User: The target is the photosynthetic complex assembly protein from Halieaceae, or possibly one domain of it.

Target sequence: MVVFTVIGVASLRLSGYEPPAEPRGAMVDSRLLRFEDVRNGLVYVYDAQSGDRLAQLAPAEDSFIRGIMRSMARARRARDIGMQPAFLLARYADGSLVLADTALENEVNLVAFGQTNEASFAALLTAEPR

Starting minibinder: NEEEEEEEDLIEFFKILYKNYKKSPKSSIFASNMKLLRSMVKEAIEEEGEDSEELKKILDKLDALIAQ

Predicted starting complex, target first:
Amino acid sequence: MVVFTVIGVASLRLSGYEPPAEPRGAMVDSRLLRFEDVRNGLVYVYDAQSGDRLAQLAPAEDSFIRGIMRSMARARRARDIGMQPAFLLARYADGSLVLADTALENEVNLVAFGQTNEASFAALLTAEPR
Amino acid sequence: NEEEEEEEDLIEFFKILYKNYKKSPKSSIFASNMKLLRSMVKEAIEEEGEDSEELKKILDKLDALIAQ
């Protein structure tokens, strides 16, 4: 029989300081969004402040936006967080377009996905209700 | 199937992200995206993706990219 004695030694705290990423500058435009995953893969997009529906994202036409929102919704489901907390879509002075989950503090810098994909999200900043 | 669509989303995001990363590997916009994508891929493997060789390969690549 082997008896293991566990000696709890405070291990190395890897507190390597990393410089912050370069600042994005001021937020120059933003919109709070709420997303609703409905059946058949449809995703509705709402202005979280007014409650107005801004878009209906169809599987064939809006695959990038739908995919991002599905992935971020999955991250919420893994933590038992529903879709009531808003997402912040923000344009910054350095040109970054960032989608932030206000509940999980996850962020996606959408510029990293190329101009076409970024533009599909940017349209939501100015979308009219319908 | 919803789980297959979610897996394909993650695969597509990695492909796009990596393609743009290779064009500008020193840009600061990729590190946080890669860490988030890694988290999502890892969770997908644990929940529904144990048959997905592609997600496992993506996880290995993300680990390597983040470590550098």

All structures and binding effects here are model predictions, so experiments might show something different.

Could you check whether D9E with L17Y gives the target a stronger partner than the starting design?

Expert: No, the prediction is a much weaker one. On the binder's first helix, Asp9 lies against target Gly67 and forms a salt bridge with Arg70, while Leu17 packs against target Ala112 and Phe113. The variant has no reliable placement, so its contacts cannot be read. Tyrosine may be too bulky or polar here, but either mutation could be responsible. The start remains the working design.

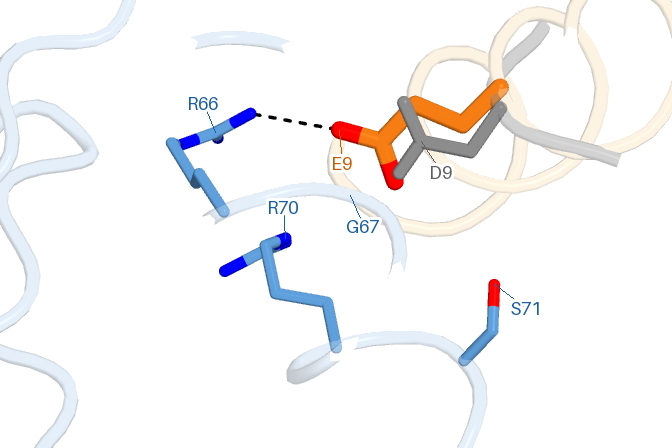
D9E near target Gly67 and Arg70, with the old side chain gray, the new one orange and target residues blue. These views use one predicted model apiece and draw its polar contacts as dashes; the text counts only contacts that most of the models share.

User: Can you tell me whether I29L, F30L and E47D together improve or worsen binding?

Expert: They worsen predicted binding sharply and are dropped. Binder Ile29, in a loop, touches target Asn109, Val111 and Ala112. On the binder's second helix, Phe30 rests on target Ala112 and Glu47 pairs with target Arg74. Each replacement keeps the general chemistry but alters shape or reach, and no dependable pose emerges to show which matters.

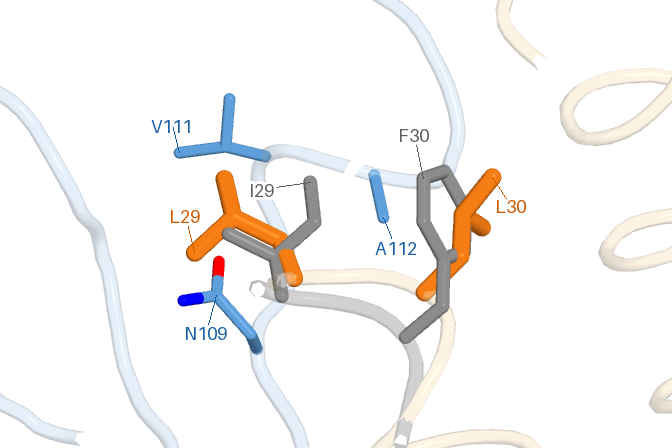
I29L and F30L beside target Asn109, Val111 and Ala112.

User: Estimate whether S28A with F30W improves, impairs or maintains binding.

Expert: It likely impairs binding, and by a lot, so neither is kept. Binder loop residue Ser28 only grazes target Ala21 and Glu22, and alanine still grazes Glu22. Binder Trp30 meets target Ala112 just as phenylalanine does. These similar contacts do not explain the drop.

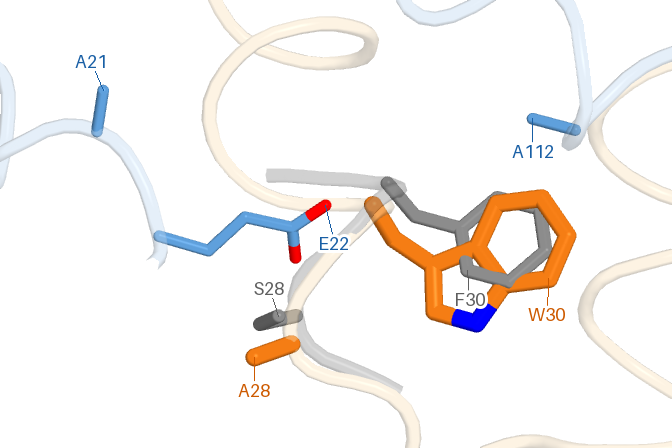
S28A and F30W with target Ala21, Glu22 and Ala112.

User: Would you label the D9E plus E47T variant a gain, a loss or neutral for binding?

Expert: A large predicted loss, leaving the working design as it is. Binder Glu9 keeps aspartate's contacts with target Gly67 and Arg70. Binder Thr47, short and uncharged, gives up the salt bridge to target Arg74 and hardly reaches it, while binder Glu43 picks up target Ala78. The missing charge pair is a plausible cause, but D9E may contribute too.

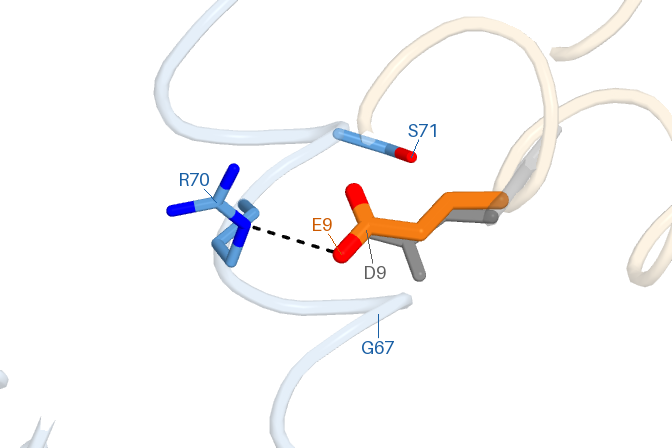
D9E beside target Gly67, Arg70 and Ser71.

User: Rate I16V with L17V as positive, negative or null for affinity.

Expert: Most likely strongly negative, and the pair is discarded. Binder Ile16 and Leu17 both press on target Phe113, with Leu17 also reaching Ala112. The double valine variant cannot be placed with confidence. Valine is shorter than either residue and less favorable in a helix, so it may leave this hydrophobic patch poorly covered.

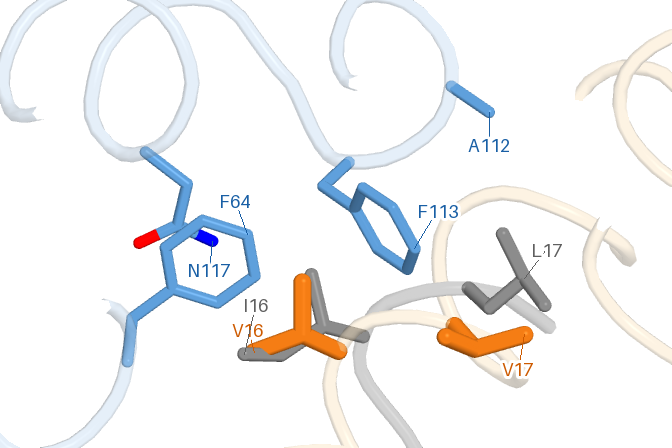
I16V and L17V near target Phe64, Ala112 and Phe113.

User: Is E6I with F13I deleterious to binding?

Expert: No, it is predicted to be advantageous, and both mutations enter the working design. On the binder's first helix, Glu6 trades salt bridges with target Arg74 and Arg77 for isoleucine packing against Arg74, whose long stem offers a nonpolar surface. Binder Ile13 keeps phenylalanine's contacts with target Gly67 and Ile68, but touches Phe113 in place of Phe64.

Binder Ile16 now reaches target Phe64, and binder Glu12 packs and hydrogen bonds with target Ser63, while binder Ile29 and Asn33 lose packing on target Asn109. The smaller residue at 13 may let the helix settle better, though the credit cannot be divided.

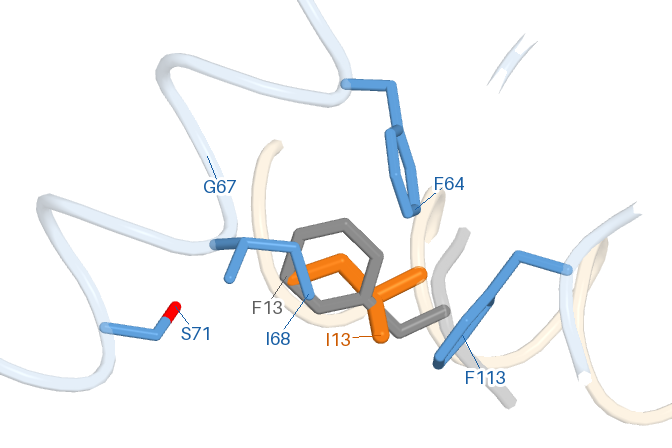
F13I among target Phe64, Gly67, Ile68 and Phe113.

User: Does D9E with L36H give the target a stronger partner than the working design?

Expert: No, a far weaker one by prediction, so both are rejected. Binder Glu9 extends its salt bridging from target Arg70 to Arg66 and Arg74. On the second helix, binder His36 keeps leucine's contact with target Asn106 and adds Glu107. Packing on target Asn109 returns, but binder Glu47 loses target Arg74 and binder Glu12 stops packing on target Ser63. The longer acid may compete with Glu47, or histidine may suit the strand poorly. Extra contacts are no guarantee of a better design.

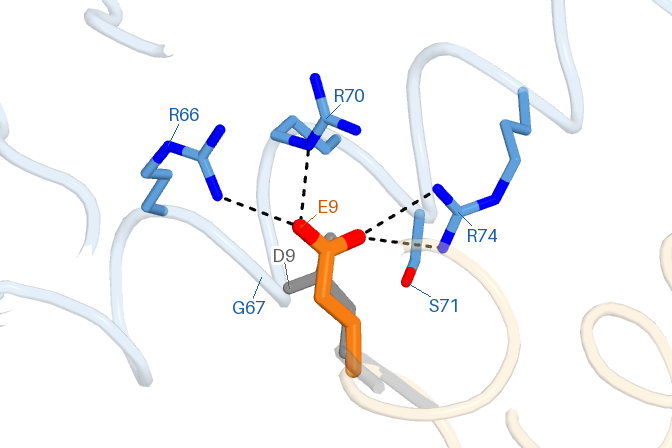
D9E among target Arg66, Gly67, Arg70 and Arg74.

User: Do E12L and E43D improve or worsen binding?

Expert: They improve modelled binding, and both are carried forward. Binder Leu12 gives up glutamate's hydrogen bond to target Ser63 but still packs there. On the second helix, binder Asp43 preserves the salt bridge to target Arg79 with a shorter side chain. Leucine may be cheaper to bury than a charge, and aspartate has less flexibility to lose, but the contacts show no obvious source for the gain.

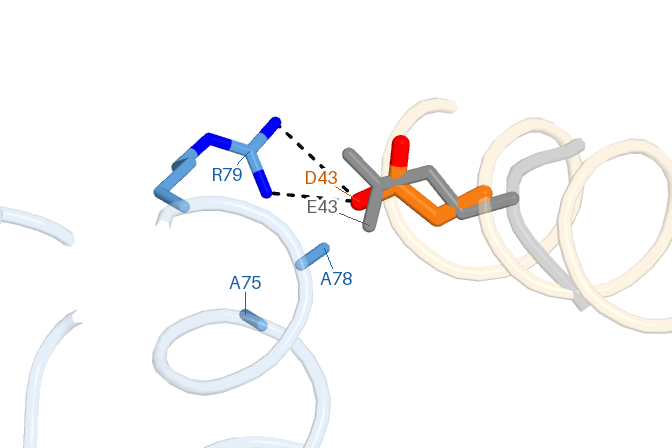
E43D near target Ala75, Ala78 and Arg79.

User: What is your estimate for E5Q, L10F and L17N together: improved, impaired or maintained binding?

Expert: Likely severely impaired, so none is adopted. In the working design's first helix, Glu5 pairs with target Arg70, Leu10 just brushes target Ser71, and Leu17 sits against target Phe113. The variant yields no trustworthy pose. Removing a charge, adding bulk and offering a polar amide to an aromatic ring could each cost something.

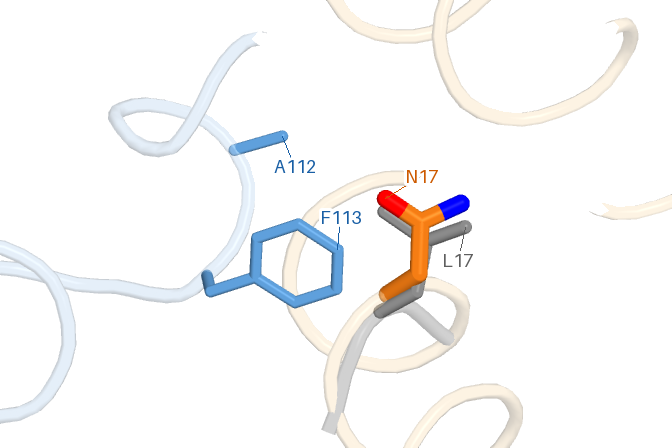
L17N beside target Ala112 and Phe113.

User: Label the L17W plus N33F variant as gain, loss or neutral.

Expert: A predicted loss, and it is set aside. Binder Trp17 maintains leucine's contact with target Phe113. On the second helix, binder Asn33 hydrogen bonds to the backbone of target Asn109, whereas phenylalanine packs against Val108 and Phe113 instead. That packing may not repay the lost bond to a strand, although tryptophan's size could also be at fault.

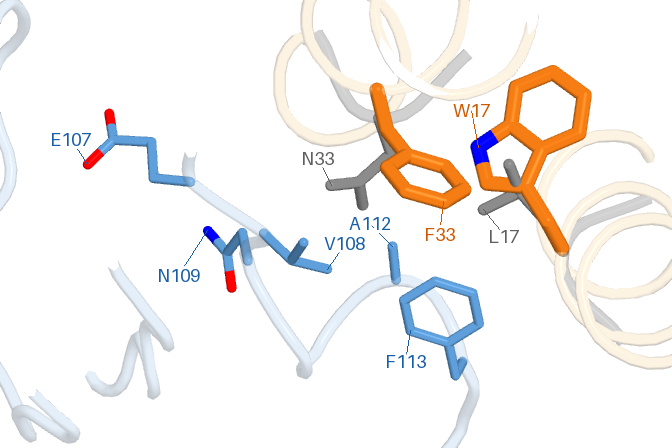
N33F and L17W around target Val108, Asn109 and Phe113.

User: How would you rate I29K, S32G and E48D together for affinity?

Expert: Null, most likely, so the working design stays. Binder Lys29 keeps isoleucine's contact with target Ala112 but lets go of Val111, and binder Asn33 gains a contact with target Phe113. Positions 32 and 48 on the binder's second helix make no lasting target contact before or after. The Val111 contact appears dispensable.

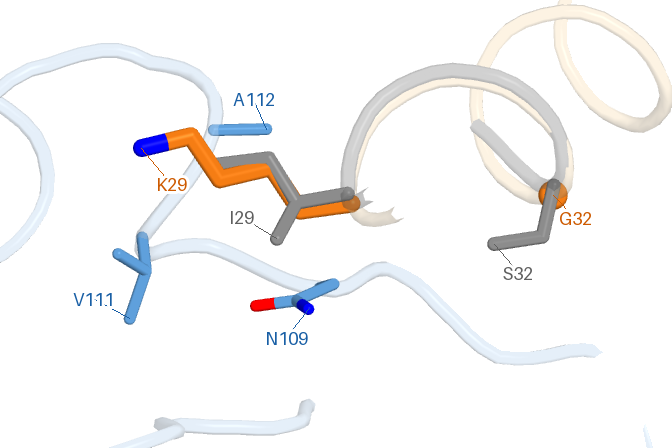
I29K and S32G near target Asn109, Val111 and Ala112.

User: Is E5I with L36F deleterious to binding?

Expert: Yes, it is predicted to be, and neither is retained. Binder Ile5 lies against target Arg70 but cannot form glutamate's salt bridge. Binder Phe36 adds target Met72 and Val108 to the Asn106 contact, while binder Met40 shifts from target Met72 to Ala75. The ring may be displacing its neighbor, or the lost charge pair may account for the decline.

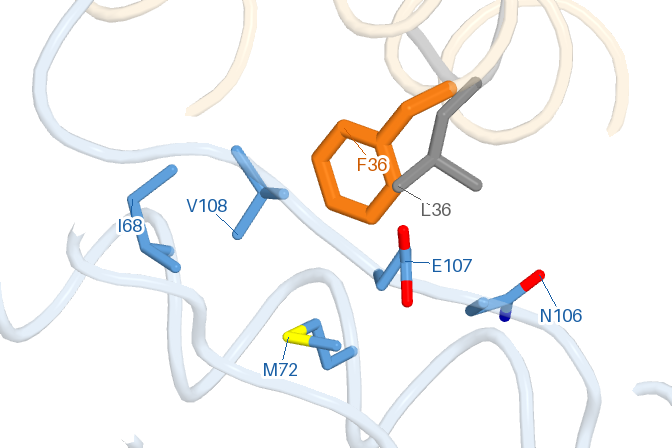
L36F among target Met72, Asn106 and Val108.

User: Could you check whether L12A with D43P makes a stronger partner for the target?

Expert: No, a weaker one in the prediction, so binder Leu12 and Asp43 stay. Ala12 no longer holds contact with target Ser63, and Pro43 forfeits the salt bridge to target Arg79. Binder Leu36 gains target Val108, while binder Asn20 loses packing on target Ala112. Both mutations remove a contact, and proline may also distort the second helix.

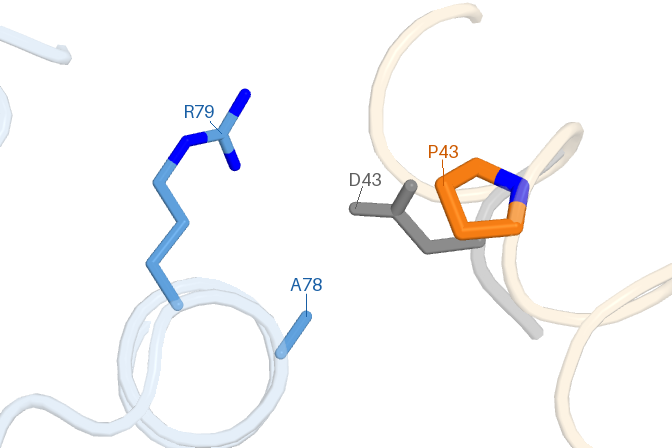
D43P beside target Ala78 and Arg79.

User: Does the combination of L12H, L17K and I29T improve or worsen binding?

Expert: It greatly worsens computed binding and is dropped. Binder Leu12 normally covers target Ser63, Leu17 covers Phe113, and Ile29 covers Val111 and Ala112. All become more polar, and the binder finds no convincing position. Losing so much nonpolar surface is a reasonable explanation, with a charge beside target Phe113 especially suspect.

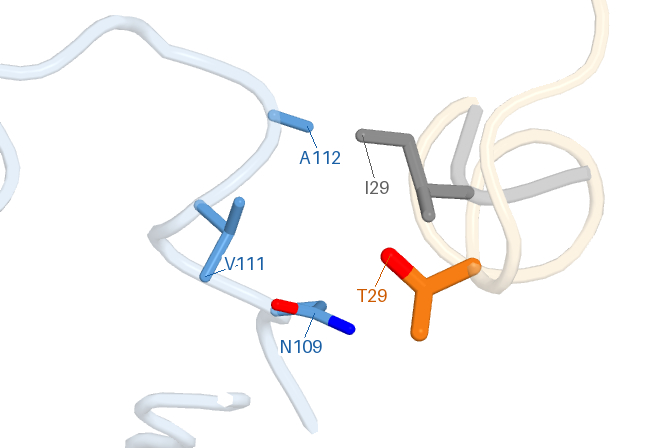
I29T near target Asn109, Val111 and Ala112, with the variant laid onto the earlier design's pose.

User: Estimate the effect of L12I, L17K and I29K on binding.

Expert: They likely impair it heavily, and the working design is unchanged. The same binder contacts with target Ser63, Phe113, Val111 and Ala112 are at stake, and again the placement is uncertain. Position 12 stays hydrophobic here, and I29K has already appeared in a neutral variant. That points toward L17K, without isolating it.

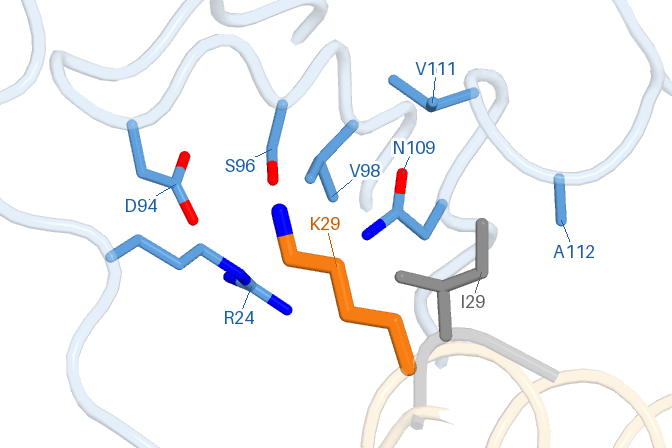
I29K near target Asp94, Asn109, Val111 and Ala112, with the variant laid onto the earlier design's pose.

User: Is the I11V plus I29K variant a gain, a loss or neutral?

Expert: Neutral, as modelled, and it is not carried forward. Position 11 on the binder's first helix makes no steady contact as either residue. Binder Lys29 again keeps target Ala112 and releases Val111. Its carbon chain probably supplies enough packing, which strengthens the suspicion of L17K in the previous step.

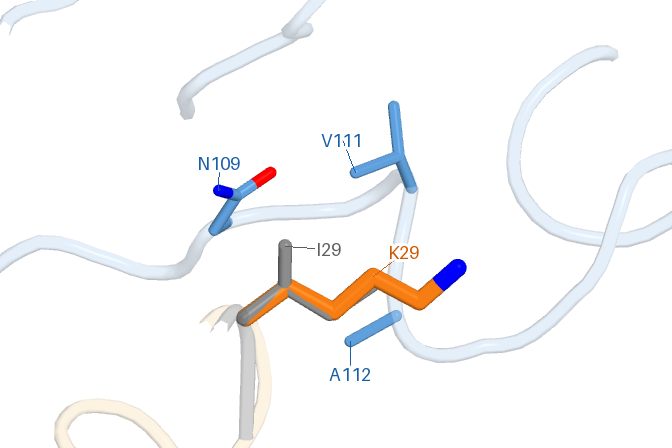
I29K beside target Asn109, Val111 and Ala112.

User: Rate E47Y, E48Y and L59Y together as positive, negative or null for affinity.

Expert: Positive, most likely, and all three join the working design. By now binder Glu47 only skims target Arg77, and Glu48 has no stable contact. Tyr47 packs against target Arg77 and Ala78 and hydrogen bonds to the Arg77 backbone. Tyr48 packs against target Arg74 and Arg77 and bonds to the Arg74 backbone.

Tyrosine suits such a surface because its ring can lie along arginine while its hydroxyl reaches a backbone carbonyl. Position 59, on the binder's third helix, stays clear of the target, so the other two probably supply the gain, though none is tested alone.

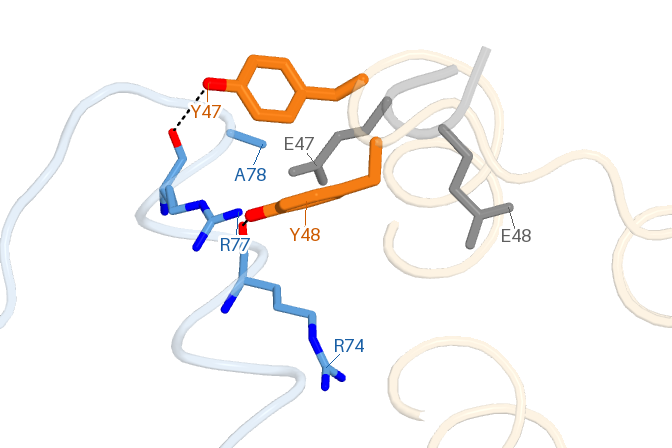
E47Y and E48Y with target Arg74, Arg77 and Ala78.

User: Is D9N with Y47D deleterious to binding?

Expert: Yes, strongly so in the prediction, and both are rejected. Binder Asn9 still touches target Gly67 but loses aspartate's salt bridges to Arg70 and Arg74. Binder Asp47 packs and pairs with target Arg74, abandoning tyrosine's hold on Arg77 and Ala78.

Binder Tyr48 also loses its backbone hydrogen bond and its packing on target Arg77, and binder Ile13 leaves target Gly67. New contacts from binder Glu5 to target Arg66 and binder Leu17 to target Ala112 apparently cannot compensate.

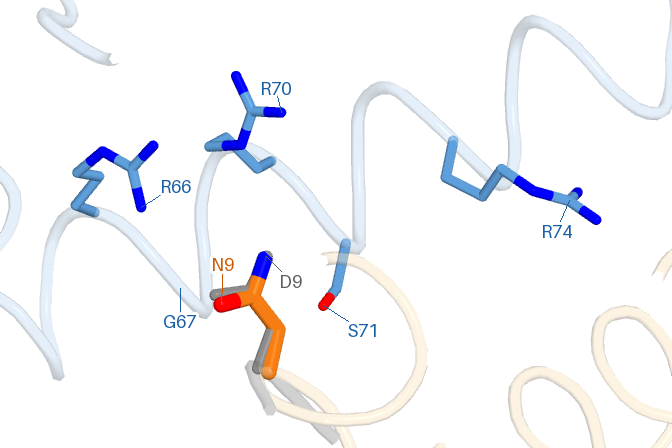
D9N near target Gly67, Arg70 and Arg74.

User: Which design comes out best overall, and what does this target want from a binder?

Expert: The best carries E6I, E12L, F13I, E43D, E47Y, E48Y and L59Y. It is predicted to bind far better than the start, with a confidently modelled interface.

Final sequence: NEEEEIEEDLILIFKILYKNYKKSPKSSIFASNMKLLRSMVKDAIEYYGEDSEELKKIYDKLDALIAQ

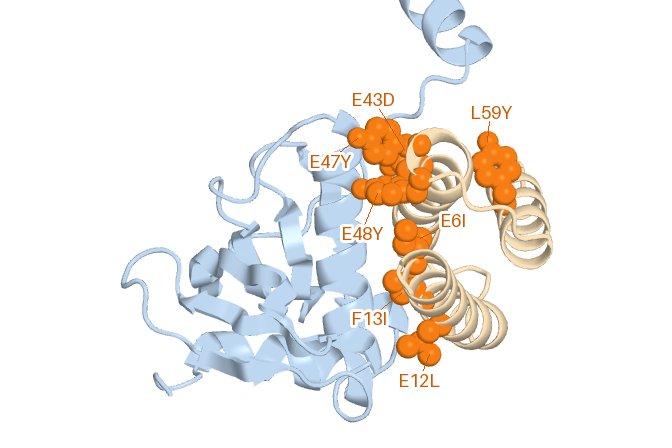
The whole final complex, with the target pale blue, the binder pale orange and side chains that differ from the start as orange spheres.

Every step combines mutations, so preferences at single positions are inferences. The predictions favor medium-sized aliphatic side chains along the binder's first helix: Leu12, Ile13, Ile16 and Leu17, covering target Ser63, Phe64, Gly67, Ile68 and Phe113. Every variant replacing Leu17 fares worse, whether the substitute is smaller, aromatic, polar or charged.

Along the target's arginine-rich helix, they favor a mix of charge and packing. Binder Glu2 pairs with target Arg77, Glu5 with Arg70, Asp9 with Arg70 and Arg74, and Asp43 with Arg79. Binder Ile6 rests on target Arg74, while Tyr47 and Tyr48 add rings and backbone hydrogen bonds around target Arg74, Arg77 and Ala78.

Elsewhere, they favor keeping binder Asn20 and Asn33 for hydrogen bonds to the backbones of target Phe113 and Asn109, respectively. Binder Phe30 sits on target Ala112, Leu36 on Asn106, and Met40 on Ser71 and Met72. Binder position 29 accepts either isoleucine or lysine.

On the binder, the predictions argue against lengthening or neutralizing Asp9, removing the charge at 5, replacing Phe30, or placing rings at 33 and 36. They also disfavor alanine at 12 paired with proline at 43, and short polar side chains at 47.